The starting design was a 71-residue minibinder against L-2-amino-thiazoline-4-carboxylic acid hydrolase from Eubacteriales, of which the sequence here may be a single domain. All structures and all changes in binding came from computation, with nothing measured.

Target sequence: MKTIYDVPIILRREIEALMVKPFIDAFEKELGHEKTYEIVKKVIYDIAFKEGQEYAELFGRNDLQAIRMQMEPWSSNGALNLAWSGDGKKHLCEDVLECQYVAMYERIGMKDLGAVLSCGRDEPFYKGMNSKIKMTRTRTLMEDGKCCDFVFDLEE

Starting binder sequence: GFRLSEEERKERIKAKIREVFDKYEFEISDDIDVELDGDDIRRVRARINGGKPTDISKFVLPILQDVRRRQ

Modelled complex:
Amino acid sequence: MKTIYDVPIILRREIEALMVKPFIDAFEKELGHEKTYEIVKKVIYDIAFKEGQEYAELFGRNDLQAIRMQMEPWSSNGALNLAWSGDGKKHLCEDVLECQYVAMYERIGMKDLGAVLSCGRDEPFYKGMNSKIKMTRTRTLMEDGKCCDFVFDLEE
Amino acid sequence: GFRLSEEERKERIKAKIREVFDKYEFEISDDIDVELDGDDIRRVRARINGGKPTDISKFVLPILQDVRRRQ
């Protein structure tokens, strides 16, 4: 018998987006855009932060190699085309050159929501994994950048 | 027979898991426990980096369902 763990993560994001969109629209009519998205971003932040803590516990480590390891399921089935650089110990760079999550959100007409529901998970996730990891990112493919230019620095 | 036995399927699954962990200086126990349900993987338990036995299914199953790794 299959479980949710058999479902590729990109399909889970699509199912989640399709289900949550009508709720977001309904709340937007009642509360306006700004208040609604403030709540949505907070919910996504909390979910991602907790997931980061859970993966650090699962791995029994929370160094920069844990970032690379954790990307395996998220990049499965060619969902991401990645280029890594840096020493992987104190400084790690990840360029996302192609992202099928962007294509998925475009196909269902929810690209602006994809920035919140997917890209918005990244920083909270790594902060939950290890508060000493500093993530910077100046562009994303979701927002029409040439790549997603992640830089991870491990404090101290 | 001419088809993979349950034991052979488990060993192939363990090998794929070890391949992933080896890439990142992660240690995983030799006693990876794979439970099957027909053609499906029901659960995978192992110790990671010297930890206690735990259910690692949510991490490994998306990797194991990767079409590129199944070919």
């Amino acid at each position: 018998m299959k479980t949710i763990y058999d479902v590729p993560i990109i399909l889970r994001r699509e199912i989640e987006a399709l289900m949550v969109k009508p709720f977001i629209d309904a709340f937007e009519k009642e509360l306006g855009h700004e208040k609604t998205y403030e709540i949505v971003k907070k919910v996504i932040y909390d979910i991602a932060f907790k997931e980061g803590q859970e993966y650090a516990e699962l791995f029994g480590r929370n160094d920069l190699q844990a970032i690379r390891m954790q990307m395996e399921p998220w990049s499965s089935n060619g969902a991401l085309n990645l280029a890594w650089s840096g020493d992987g110990k104190k400084h790690l760079c990840e360029d996302v050159l192609e992202c099928q999550y962007v294509a998925m959100y475009e196909r269902i007409g929810m690209k602006d929501l994809g920035a919140v529901l997917s890209c918005g998970r990244d920083e909270p996730f790594y902060k939950g994994m290890n508060s000493k990891i500093k993530m910077t990112r100046t562009r994303t493919l979701m927002e029409d950048g040439k790549c997603c230019d992640f830089v991870f620095d491990l404090e101290e | 027979g001419f088809r993979l036995s349950e034991e052979e399927r488990k060993e192939r699954i363990k090998a794929k898991i070890r391949e992933v962990f080896d890439k990142y200086e992660f240690e995983i126990s030799d006693d990876i426990d794979v439970e099957l349900d027909g053609d499906d993987i029901r659960r995978v338990r192992a110790r990671i980096n010297g930890g206690k036995p735990t259910d690692i299914s949510k991490f490994v199953l998306p990797i194991l369902q990767d079409v590129r790794r199944r070919q």

The binder sat on a mostly helical patch of the target. The loop after its first helix laid Y24 and F26 around target M69, while its second helix set binder F59 among target Y55, F59, M69 and P73. Both chains have a phenylalanine at position 59. Around this nonpolar centre, binder K23 and R69 formed salt bridges with target E72, binder K58 paired with target E54, and binder D37 and D40 held the target's N-terminus.

The first round made G50N, in a binder loop where the glycine had no lasting contact with the target. The mutation was predicted to be advantageous and was carried forward. The asparagine only grazed target G60, which explains little. It may have steadied the loop that holds binder I48 and N49 against target F59.

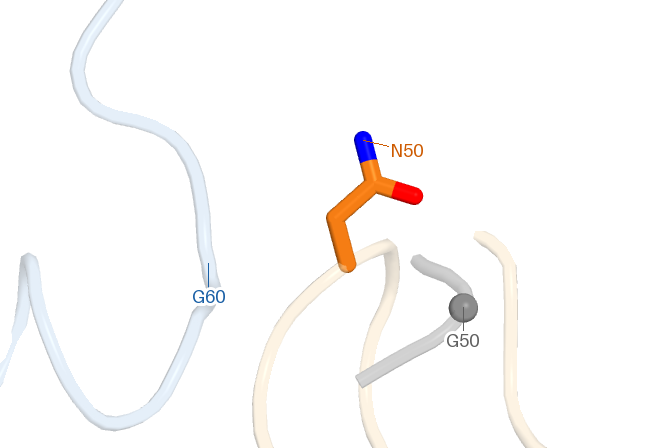
G50N beside target G60, with the old side chain in gray, the new one in orange and the target's residues in blue. In every panel, a dashed line is a polar contact in that particular model; the discussion ignores those that don't recur across predictions.

Round two combined E25R and I41H. Binder E25 had hydrogen-bonded to target R61 through its backbone, and I41, on the binder's second strand, had brushed target D6. The pair was predicted to be severely damaging, leaving no reliable bound structure. An arginine near target R61 could be repelled, and a histidine could disturb the strand, but the two effects could not be separated.

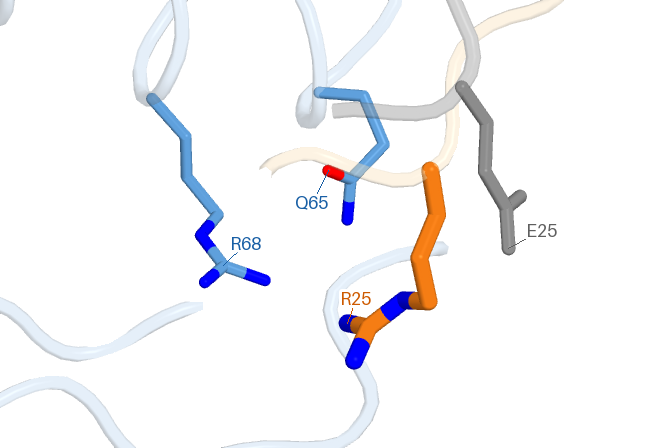
E25R overlaid on the earlier design's pose, with target Q65 and R68.

In round three, F21I replaced a ring on the binder's first helix that had rested on target M69. This was predicted to be advantageous, and it joined G50N in the best design so far. The isoleucine only skimmed M69, and binder V20 lost its hold on that residue, but binder Y24, K58 and P62 gained contacts with target Q65, L58 and I9, respectively. The smaller side chain may have let the rest of the binder settle more closely.

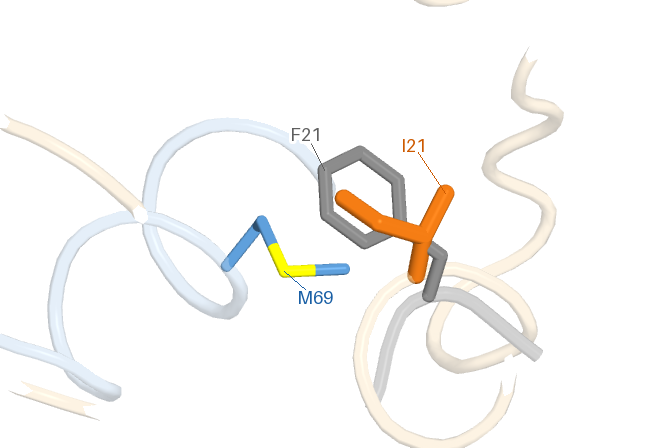
F21I next to target M69.

Round four tried K16R, also on the first helix, where the lysine made no consistent contact with the target. The swap was predicted to be tolerated, with no real gain, and was not kept. The arginine stayed clear of the target too, as might be expected of a like-for-like change away from the interface. Binder Q65 let go of target D6 at no evident cost.

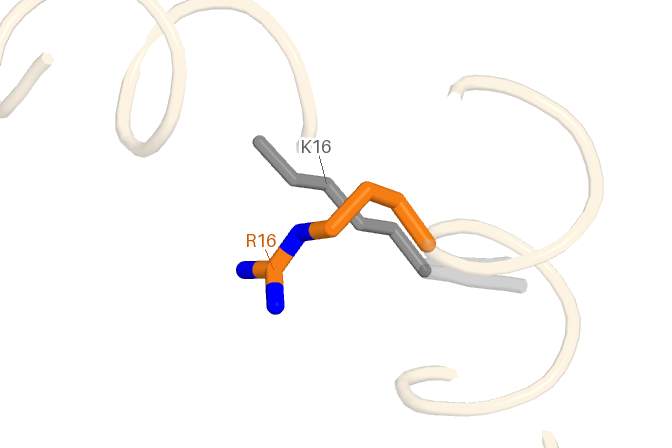
K16R, with no target residue near enough to be drawn.

F59Y, in round five, added a hydroxyl to the binder ring that lay among target Y55, F59, M69 and P73. The prediction was that this would be damaging. The tyrosine kept those neighbours and even hydrogen-bonded to the backbone of target M69, but binder Y24 parted from target Q65 and binder P62 from target I9. The new bond probably did not repay the cost of fitting a polar group into a snug, greasy pocket.

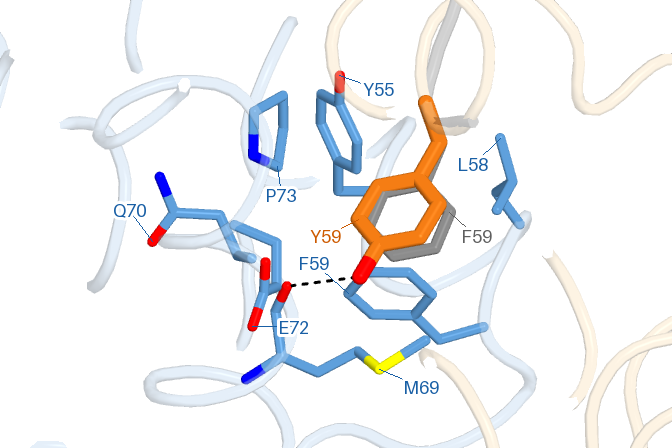
F59Y among target Y55, L58, F59, M69, Q70, E72 and P73.

Round six put a lysine in place of the same pocket-bound phenylalanine. F59K was predicted to be highly damaging, and the binder could no longer be placed on the target with confidence. The likely reason was that a charged amine must give up its water to enter a nonpolar site, while a thin, flexible chain fills the space poorly.

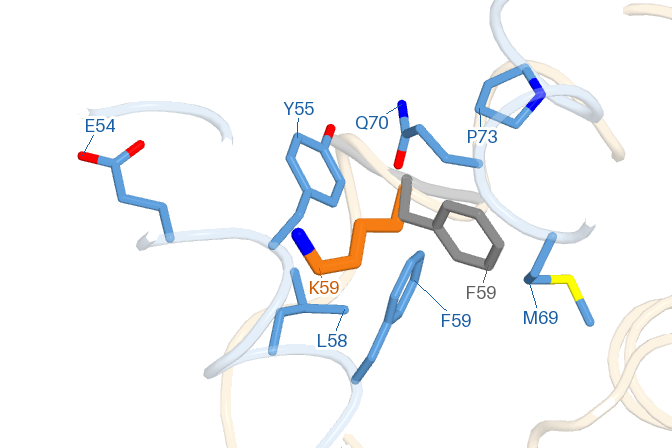
F59K overlaid on the earlier design's pose, with target E54, Y55, L58, F59, M69, Q70 and P73.

Round seven exchanged that ring for a branched nonpolar side chain, with F59L. This was predicted to be damaging, though less so than lysine. The leucine reached all of the phenylalanine's partners and target L58 as well, while binder Y24 again lost target Q65. Taken together, the three substitutions suggested that the pocket preferred a flat, wholly nonpolar ring, which can pack against target Y55 and F59 more fully than leucine can. The binder kept its phenylalanine.

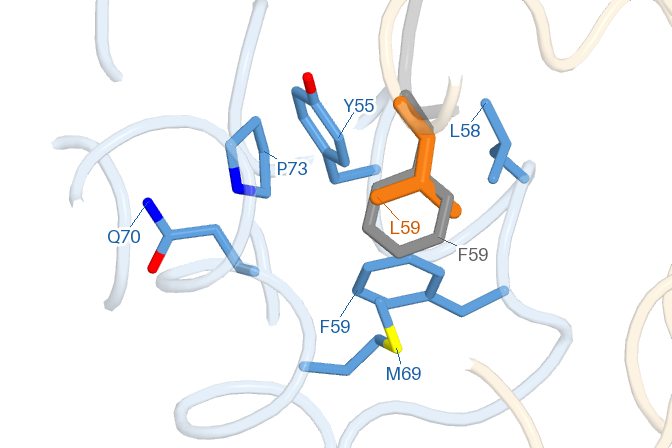
F59L among target Y55, L58, F59, M69, Q70 and P73.

Round eight paired N50T with R69L. Binder N50 had lightly touched target G60, and R69, in the binder's tail, had formed a salt bridge with target E72. Together they were predicted to be damaging and were dropped. The threonine gained a hydrogen bond to the backbone of G60, but the leucine gave up the salt bridge and merely brushed target N77. The tail also rearranged, with binder R68 pairing with target D6 as binder Q65 left it, and binder D66 losing target S76. The lost charge pair may have outweighed the gains, although neither mutation was tried alone.

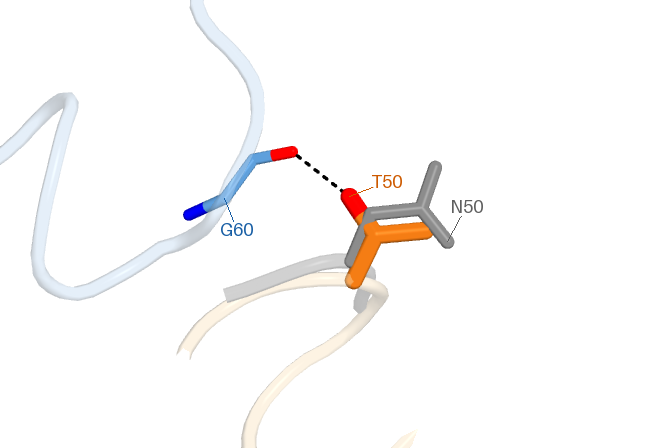
N50T beside target G60.

In round nine, E25I was combined with F59Y. In the best design so far, binder E25 had both its backbone bond to target R61 and a salt bridge to target K89, and binder F59 filled its pocket. The predicted damage was severe, with no dependable pose for the complex. Because F59Y alone had cost less in the same design, E25I appeared to have added to the harm. Both replacements tried at position 25 removed a negative charge near basic target residues, which may have mattered, though both came with another mutation.

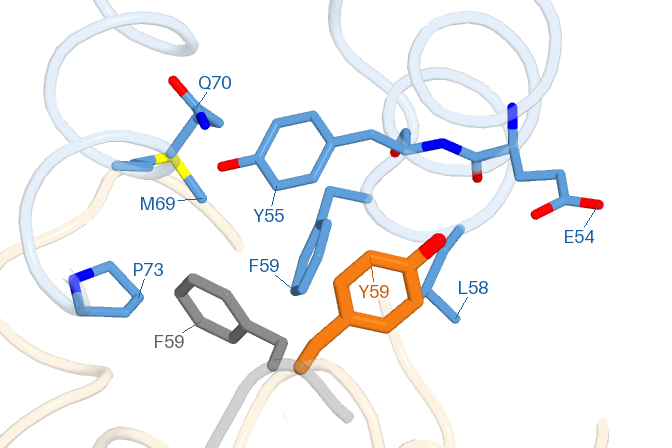
F59Y with target E54, Y55, L58, F59, M69, Q70 and P73.

Round ten brought R9W and I63L. R9, on the binder's first helix, had no regular target contact, and I63, on the second, leaned on target E72 and P73. The combination was predicted to be advantageous, so both mutations entered the best design so far. The tryptophan stayed off the target and the leucine kept the isoleucine's partners, while binder Q65 and D66 lost contacts with target D6 and S76. These contacts did not account for the gain. Leucine generally suits a helix better than isoleucine does, but either mutation could have been responsible.

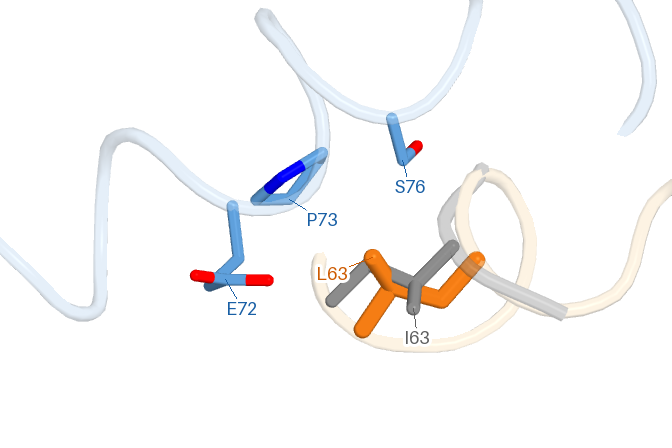
I63L against target E72, P73 and S76.

Round eleven changed the binder's second helix with K58R and P62V. The lysine had lain along target Y5, Y55 and L58 and formed a salt bridge with target E54, and the proline had sat against target P73. These mutations were predicted to be very damaging, and no credible bound arrangement emerged. Arginine keeps the charge but has a broader tip, and replacing proline could reshape the helix beside the pocket. Either might have spoiled the fit.

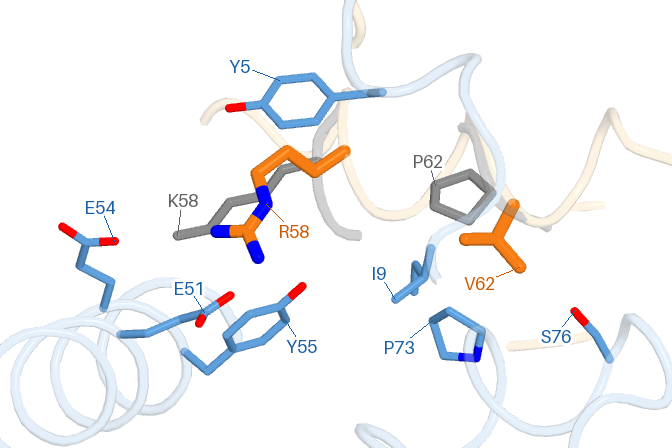
K58R and P62V overlaid on the earlier design's pose, with target Y5, I9, E51, E54, Y55, P73 and S76.

In round twelve, N49D accompanied F59Y. Binder N49 had hydrogen-bonded to the backbone of target F59 and packed against target R61, and binder F59 now touched target L58 along with its original partners. Heavy damage was predicted. The aspartate formed a salt bridge with R61 but lost the backbone bond, perhaps because it lacks asparagine's hydrogen-bond donor. The tyrosine no longer reached target M69 or P73, and binder K58 came away from target Y55 and L58. The loss exceeded that from F59Y alone, which cast suspicion on N49D, although the surrounding design had changed in between.

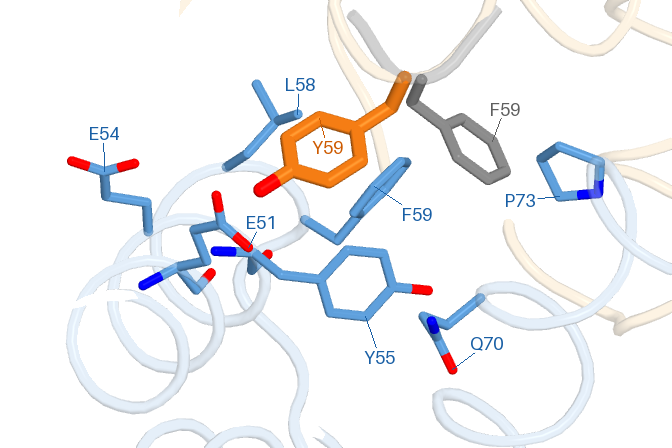
F59Y with target E51, E54, Y55, L58, F59, Q70 and P73.

Round thirteen made Y24E and I56T. Binder Y24 had spread across target Q65, R68, M69 and E72, hydrogen-bonding to the last, and binder I56 had covered target L58. The two were predicted to be severely damaging, to the point that the binder's position became uncertain. Each traded packing surface for a smaller, more polar side chain, and the glutamate would also have brought a negative charge close to target E72. How the loss divided between them was unclear.

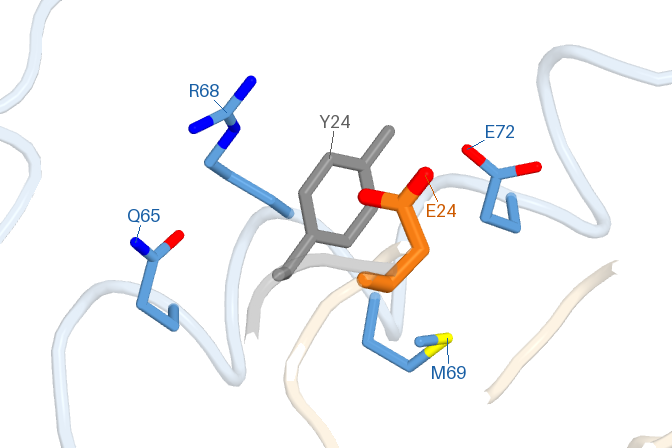
Y24E overlaid on the earlier design's pose, with target Q65, R68, M69 and E72.

F26M, in round fourteen, replaced the binder loop ring that nestled among target F59, R61, Q65, A66 and M69. This single mutation was predicted to be highly damaging. The methionine held on to only R61 and M69, and neighbouring binder E25 lost its backbone bond to R61, while binder V20 and Y24 slipped from target E72 and Q65. New contacts from binder I21 and S57 did not compensate. The broad, rigid ring probably both filled this hollow and braced the loop.

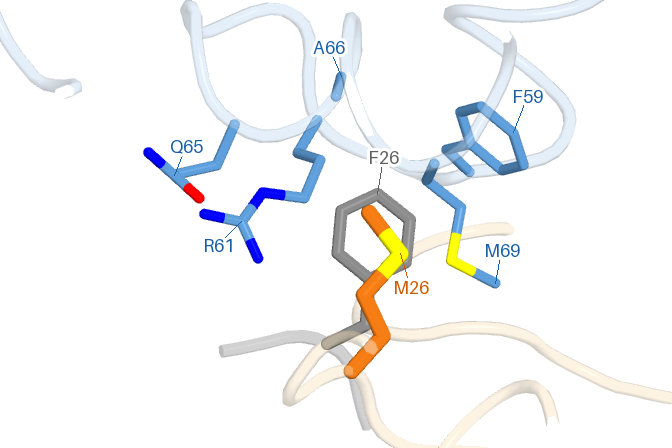
F26M among target F59, R61, Q65, A66 and M69.

Round fifteen introduced L61M, where the binder's second helix met target Y5. The methionine was predicted to be tolerated, leaving binding about the same, and it was not adopted. It kept Y5 and extended to target D6, and binder S57 also came against Y5. This edge of the interface seemed to accept either nonpolar side chain without rewarding the extra reach.

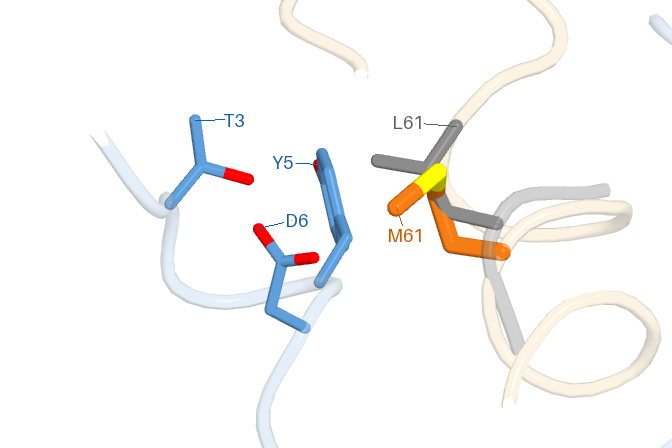
L61M near target T3, Y5 and D6.

Round sixteen made Y24L, removing the binder tyrosine that packed across target Q65, R68, M69 and E72 and hydrogen-bonded to E72. The change was predicted to be strongly damaging. The leucine still touched R68 and M69 but lost Q65, E72 and the hydrogen bond. In the tail, binder R68 replaced binder Q65 as the partner of target D6. In keeping with the round that included Y24E, the position appeared to need tyrosine's reach, its hydroxyl or both.

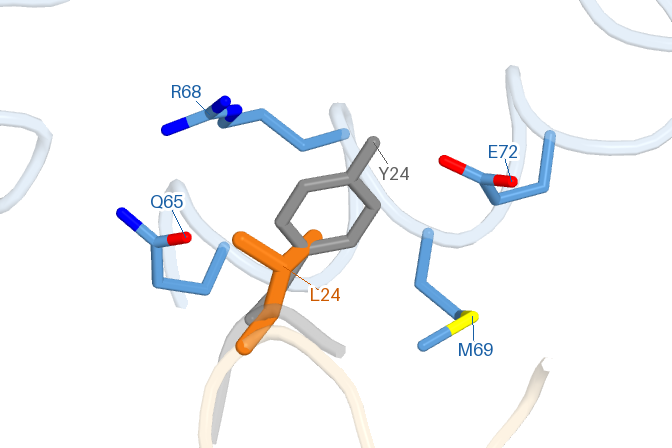
Y24L against target Q65, R68, M69 and E72.

The best design overall was the one from round ten, carrying R9W, F21I, G50N and I63L. It was predicted to bind far better than the starting design, with a confidently modelled interface.

Final binder sequence: GFRLSEEEWKERIKAKIREVIDKYEFEISDDIDVELDGDDIRRVRARINNGKPTDISKFVLPLLQDVRRRQ

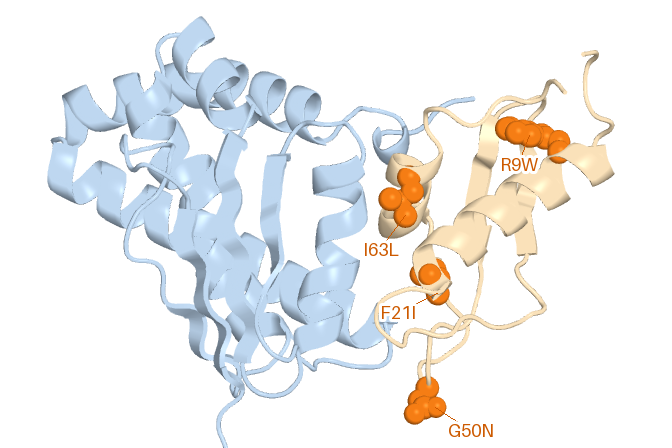
The whole final complex, with the target in pale blue, the binder in pale orange and the side chains that differ from the start as orange spheres.

For this target, the predictions favored three aromatic binder residues around target M69: phenylalanine at 59 for the pocket lined by target Y55, L58, F59 and P73, phenylalanine at 26 for the hollow by target R61, Q65 and A66, and tyrosine at 24 to reach target E72. Aliphatic replacements fared worse at all three, as did a hydroxyl or a charge at 59. The modelled gains came from around these anchors, with the smaller isoleucine at binder position 21, asparagine at 50, and leucine at 63 together with tryptophan at 9. Binder positions 16 and 61 accepted conservative swaps.

The predictions also leaned toward keeping the binder's acidic E25, hydrogen-bonding N49, nonpolar I56, basic K58 and compact P62, and more weakly I41 and R69, though all of these were changed only in pairs. They did not favor trading established packing for a new hydrogen bond or salt bridge, since several variants gained such a bond and were still predicted to bind less well.